Interviewer: How does a nanobody grip a surface that mixes aromatic rings and greasy side chains with charges and exposed backbone? Our target is a Xenorhabdus bovienii protein similar to bacteriophage T5's T5p118, possibly a single domain of it.

Target sequence: MITQGKLKNLLSYNPDSGEFYWNESKNNQLKAGDKAGWINGEGYINIEIEGMCYKSHRLAWLYMYGYTPKIIDHINRIRNDNRIINLRECDFSENARNRKIQINNKSGRVLNS

Starting nanobody: QVQLVESGGGLAKPGGSLRLSCVATGTTYEINTMGWYRQAPGKDRELVAEIFINGFARYADSVKGRFTISRDDAKNAVYLQMSDLKSEDTAVYYCNIIIVKRRGGSPSVDTYWGQGTRVTVSS

Modelled complex:
Amino acid sequence: MITQGKLKNLLSYNPDSGEFYWNESKNNQLKAGDKAGWINGEGYINIEIEGMCYKSHRLAWLYMYGYTPKIIDHINRIRNDNRIINLRECDFSENARNRKIQINNKSGRVLNS
Amino acid sequence: QVQLVESGGGLAKPGGSLRLSCVATGTTYEINTMGWYRQAPGKDRELVAEIFINGFARYADSVKGRFTISRDDAKNAVYLQMSDLKSEDTAVYYCNIIIVKRRGGSPSVDTYWGQGTRVTVSS
């Protein structure tokens, strides 16, 4: 996993827009200040950093808070809306509750996640 | 409580210079992003420049090479050095800061704007 320090050296994140920008030019097609990332087939934004592919919402959390939760949800369920206010950390108690609800969801109950 | 105090606007001739200043008071939180936006009559507000906490700065294409943004975190201040001014730079300039807080695992984004300072470039 990339460190917060290395992430901040390579990219800049605007928490109000939810977007990352490259700090330095990478090649003729990717210039400093260009928006980083692309939408993958699942609707998430991916950013490739030094040969490794990361999800932008997980990088946003690392950038802002210095750690990476096990689960990060999009509150409005729009997977490419990576404003920090739209991201939610799921803890152990909520994850256990969500797992119980998901088992019951096949019987027509509400899935909370 | 958070207040943004802008200064440095005014009248300039084409080719001239102005330096805008904006100081944030009333917060002990680290300021994530600071920037300058402008709005000319009959146009939408547009980004002029922004500077991130890591020191990286972005500029609108129309001002690259003429304007320089900087920040002084000890003073909670952001500056815009405007050089080689053109009539197209005439606008109200707004200071912007973004503060991100985390309360009980839920982030909040607090965005603050200055009142604006007028820049007029005319011959």

Designer: It has to bury the nonpolar parts while leaving polar groups a partner or access to water. Here, loops CDR2 and CDR3 make most of the contact. Numbering is sequential along each chain, not an antibody scheme. All structures and binding effects are computed estimates that experiments would have to confirm.

Interviewer: The first trial is F52I, in the binder's CDR2. What happens?

Designer: It ranks far lower than the start. F52 lies against the target's S12, Y13, N14 and Y21, whereas the variant has no reliable placement. A branched isoleucine probably cannot cover that patch as a flat ring does.

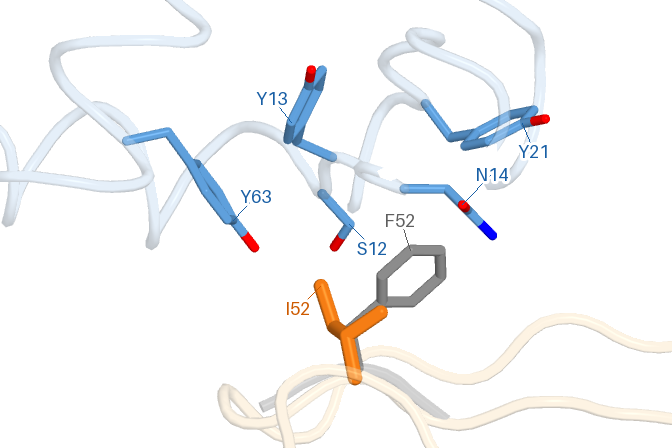
F52I overlaid on the earlier pose near target S12, Y13, N14 and Y21, with the old side chain gray, the new one orange and target residues blue. These views use one predicted model apiece and draw its polar contacts as dashes; a bond that most other predictions lack is treated as absent in the text.

Interviewer: What about G105H, in CDR3?

Designer: Predicted binding is weaker, and the pose becomes uncertain. The glycine only grazes the target's W61 and E89, so its contacts don't explain the drop.

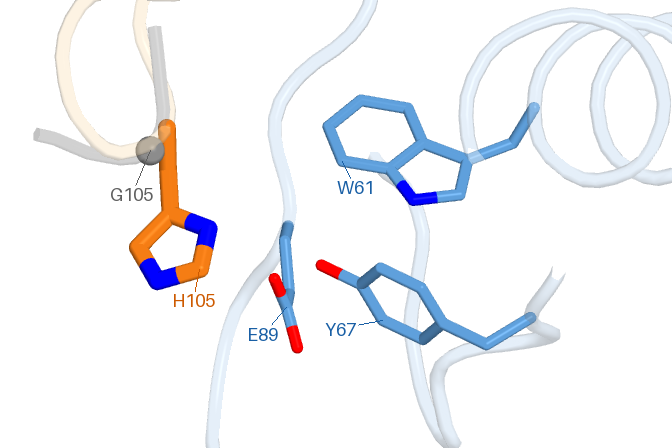
G105H with target W61, Y67 and E89.

Interviewer: And R102V together with V109L, both in CDR3?

Designer: The pair ranks lower, with no dependable pose. R102 lies against the target's Y65 and Y67, hydrogen-bonds to Y67 and forms a salt bridge with E89. V109 just brushes P15, D16, I84 and I85. Valine lacks arginine's reach and charge, but neither substitution is tested alone.

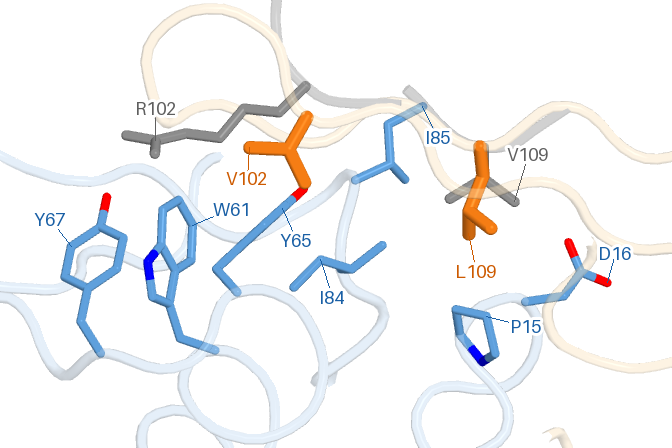
R102V and V109L overlaid on the earlier pose near target P15, Y65, Y67 and I84.

Interviewer: How does N54Y fare in CDR2?

Designer: Predicted binding is much weaker. The asparagine hydrogen-bonds to the target's S12 and the backbone of K8 and L11. With tyrosine, the binder cannot be placed with confidence, perhaps because the ring is too bulky there.

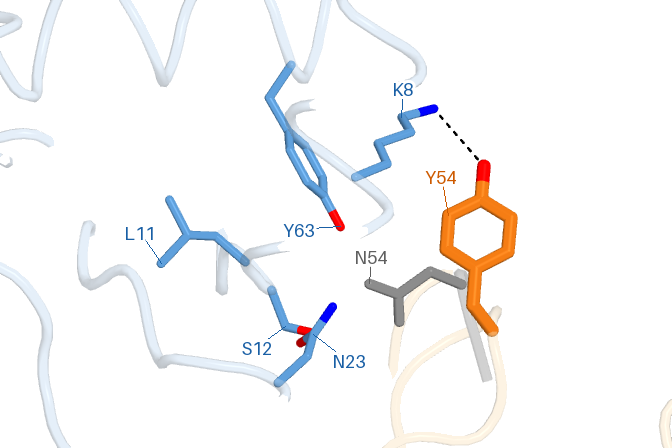
N54Y with target K8, L11 and S12.

Interviewer: Next, CDR2 takes F52L with R58T.

Designer: That ranks far lower, and its pose is unresolved. The F52 ring goes, along with R58, which rests on the target's Y21 and hydrogen-bonds to the G33 backbone. Both changes remove side chains touching Y21, and either could be responsible.

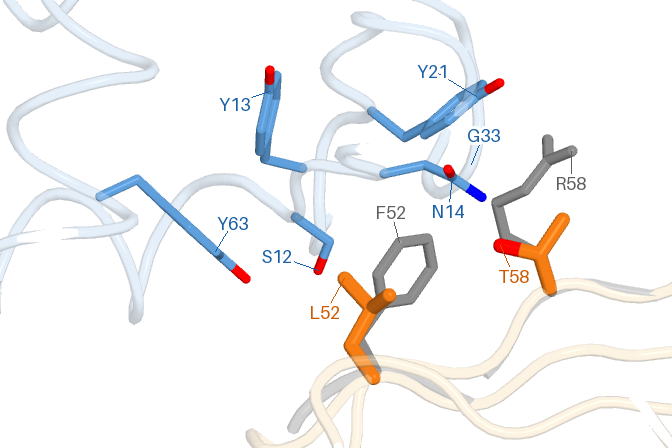
F52L and R58T overlaid on the earlier pose near target Y13, Y21 and G33.

Interviewer: What does P107V do in CDR3?

Designer: It ranks higher and becomes the best design so far. Proline touches the target's W61, Y65 and I84; valine keeps Y65 and I84, and the pose shifts. The binder's V109 now settles against P15 and I85, R102 trades its hydrogen bond to Y67 for one to the M64 backbone, and N54 loses its bond to L11. Releasing proline's backbone constraint may let the loop sit better on this nonpolar patch.

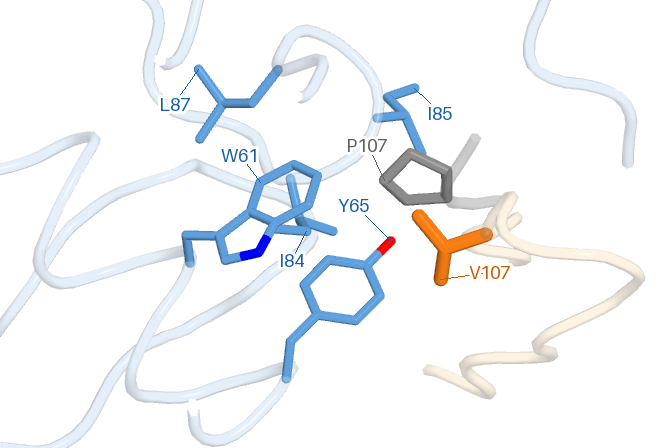
P107V with target W61, Y65 and I84.

Interviewer: With V107 carried forward, what about N54G?

Designer: The ranking hardly moves, so N54 stays. Glycine gives up the hydrogen bond to the target's S12 and makes no lasting contact, suggesting that this bond contributes little in the current pose.

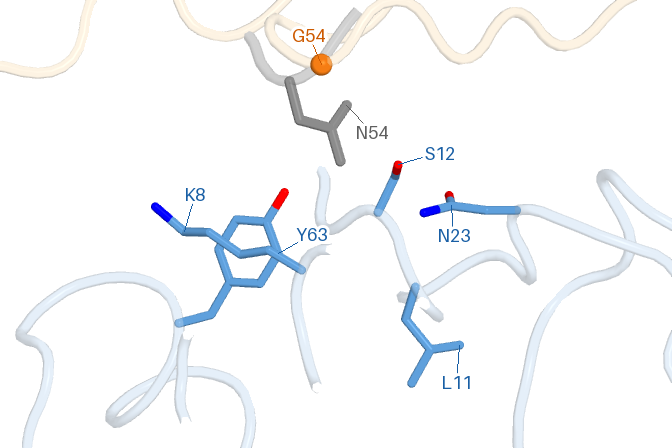
N54G with target K8, L11 and S12.

Interviewer: Then R58Y in CDR2, with I98Q in CDR3?

Designer: Predicted binding is far weaker, with no trustworthy pose. The pair replaces the arginine that meets the target's Y21 and G33, and puts a polar amide where isoleucine leans on D16. This trial cannot separate their effects.

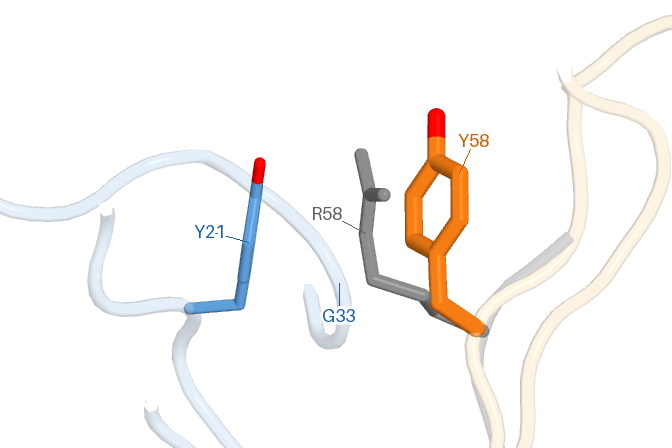
R58Y overlaid on the earlier pose near target Y21 and G33.

Interviewer: And N54T?

Designer: It ranks about level and is not kept. The hydrogen bond to the target's S12 gives way to glancing contact with K8, S12 and Y63. As with glycine, that bond seems dispensable in this design.

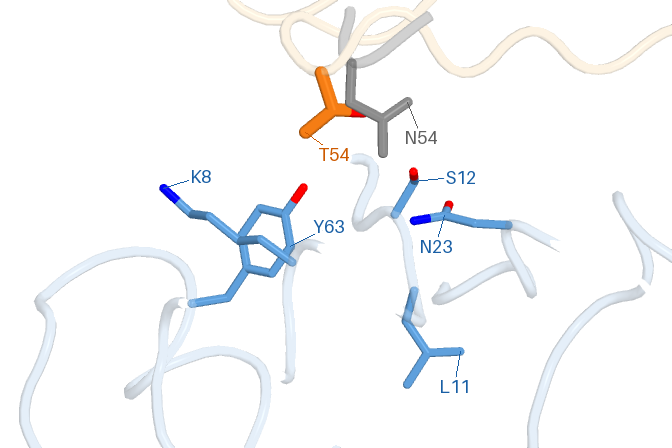
N54T with target K8, S12 and Y63.

Interviewer: What comes of I98L?

Designer: Predicted binding is essentially unchanged, so I98 remains. Leucine keeps the contact with the target's D16 and adds P15, while the binder's N54 gains a hydrogen bond to Y63. Either aliphatic shape appears to fit, and extra contacts need not mean a higher ranking.

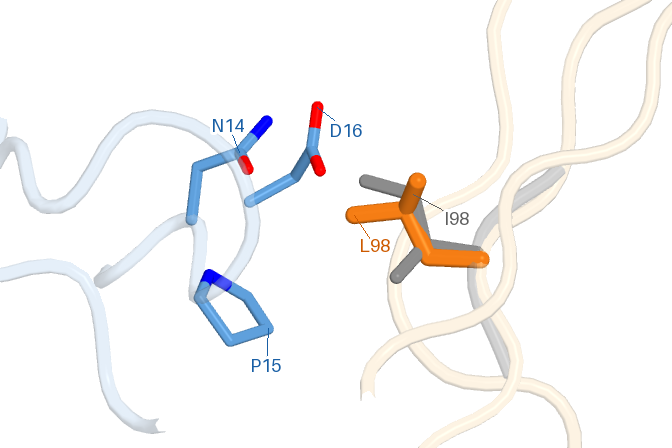
I98L with target P15 and D16.

Interviewer: Over in CDR1, what about N32V?

Designer: It ranks much lower, and the pose is in doubt. N32 sits against the target's P15, which might seem to invite a nonpolar residue. That contact doesn't explain the loss, though valine's branching could disturb the loop.

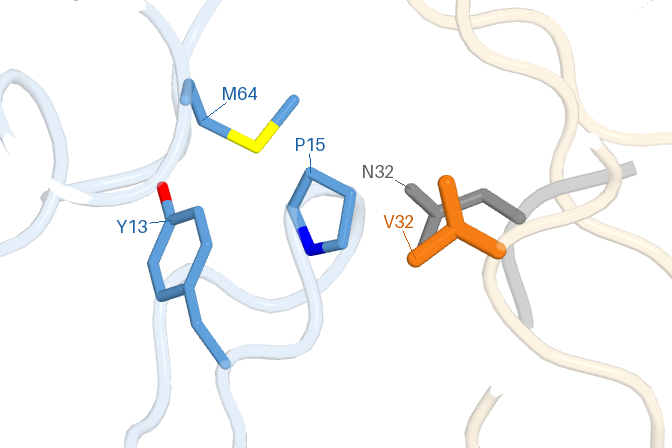
N32V with target Y13, P15 and M64.

Interviewer: How about F56Y, in CDR2?

Designer: Predicted binding is much stronger, making this the best design so far. Phenylalanine touches the target's N23 and G33, and tyrosine only N23. Nearby, the binder's I53 gains contact with Y63, while N54 rests against K8 and regains its bond to the L11 backbone. R58 and R102 lose their backbone bonds to G33 and M64, and V107 leaves Y65. The added hydroxyl has no evident partner, so the benefit may come from CDR2 reseating.

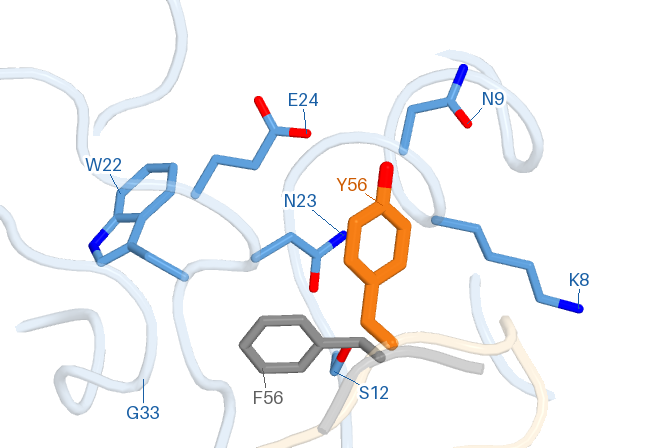
F56Y with target K8, N23 and G33.

Interviewer: With Y56 in place, what does R58Y do alone?

Designer: It ranks far lower and yields no convincing pose. R58 now hydrogen-bonds to the target's Y21 and lies against Y21 and G33. A rigid ring presumably cannot reproduce arginine's flexible reach and bonding geometry.

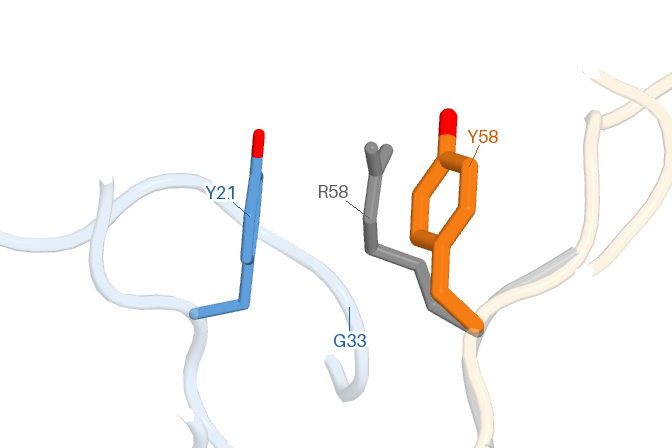
R58Y overlaid on the earlier pose beside target Y21 and G33.

Interviewer: And I98N?

Designer: Predicted binding weakens sharply, and the placement is uncertain. Isoleucine rests against the target's D16, yet that charged neighbor does not make an amide welcome. Since leucine is tolerated, the position probably needs nonpolar bulk.

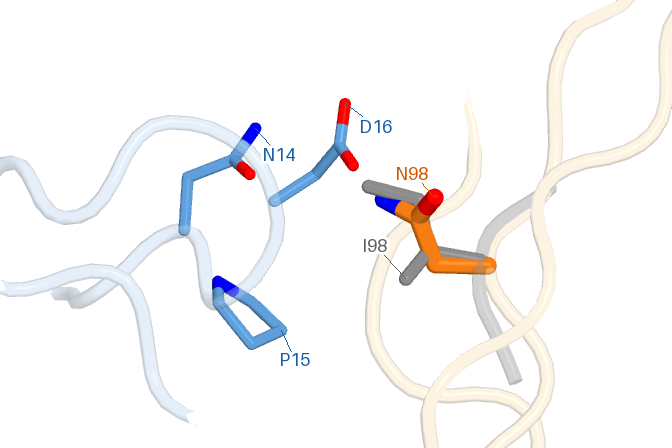
I98N overlaid on the earlier pose near target N14, P15 and D16.

Interviewer: What about N54S?

Designer: This ranks far lower. N54 now hydrogen-bonds to the target's S12 and Y63 and the backbone of K8 and L11. Serine merely skims S12, and the binder's I53 loses Y63. Glycine and threonine are tolerated before F56Y, when N54 does less, so its importance may depend on the surrounding loop.

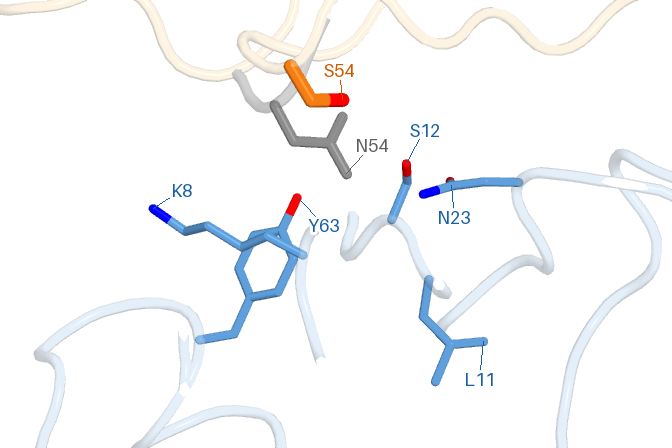
N54S with target K8, L11, S12 and Y63.

Interviewer: How do G105N and S106E fare together in CDR3?

Designer: They rank higher, giving the best design so far. Neither position holds a persistent target contact before or after, so contacts don't explain the gain. Loop shape or charge might, and neither substitution can be credited alone.

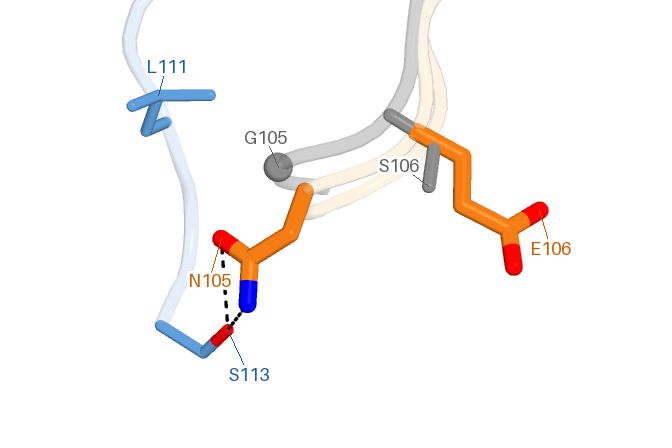
G105N and S106E with target L111 and S113.

Interviewer: On that design, what about E50K in CDR2 with K101G in CDR3?

Designer: Predicted binding is much weaker. E50 hydrogen-bonds to the target's N14, which lysine hardly reaches, and the binder's R58 swaps its bond to Y21 for one to the G33 backbone. Position 101 has no stable contact either way. The charge reversal is a plausible cause, but glycine could also loosen CDR3.

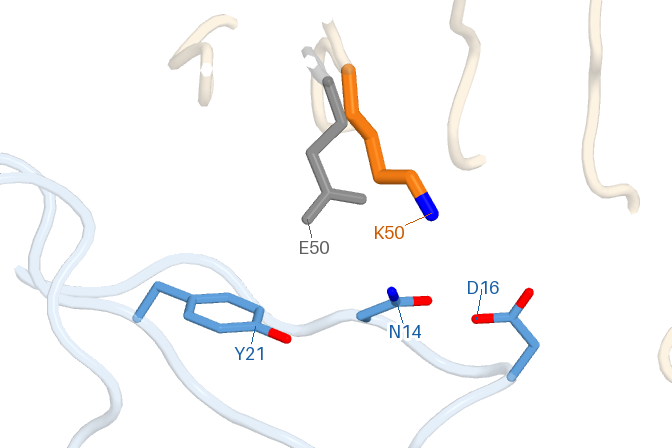
E50K with target N14, D16 and Y21.

Interviewer: Which design ranks highest overall?

Designer: The one carrying F56Y, G105N, S106E and P107V. It ranks far higher than the start, and its interface is predicted with confidence.

Final nanobody: QVQLVESGGGLAKPGGSLRLSCVATGTTYEINTMGWYRQAPGKDRELVAEIFINGYARYADSVKGRFTISRDDAKNAVYLQMSDLKSEDTAVYYCNIIIVKRRGNEVSVDTYWGQGTRVTVSS

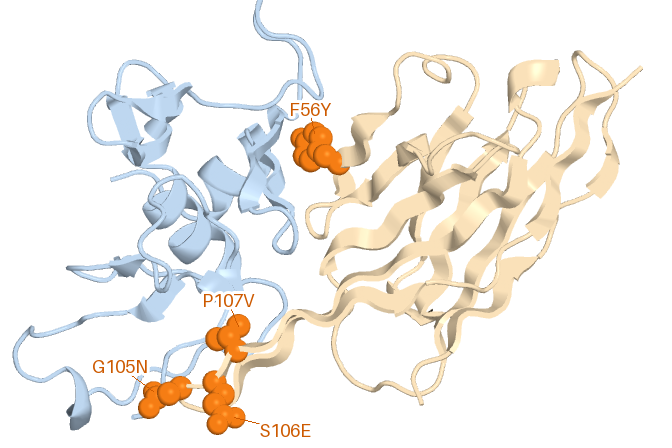
The final complex, with the target pale blue, the binder pale orange and side chains that differ from the start as orange spheres.

Interviewer: So what does this target want from a binder?

Designer: In CDR2, the predictions favor an aromatic F52 over the target's S12 to N14 and Y21, a long, hydrogen-bonding R58 beside Y21, and Y56 against N23. Alongside Y56, they favor the amide of N54, which bonds to the target's backbone, S12 and Y63. In CDR1, they prefer asparagine at 32, next to P15.

In CDR3, they favor isoleucine or leucine at 98 against D16, valine over proline at 107 against I84, and the N105 and E106 pair. The binder's E50 at N14 and R102 at W61, Y65 and Y67 look worth keeping, though each is changed only in a pair. V100 rests on P15 and M64 but is untested.

The predictions argue against removing the ring at 52, tyrosine at 54 or 58, serine at 54 once Y56 is present, valine at 32, an amide at 98 and histidine at 105.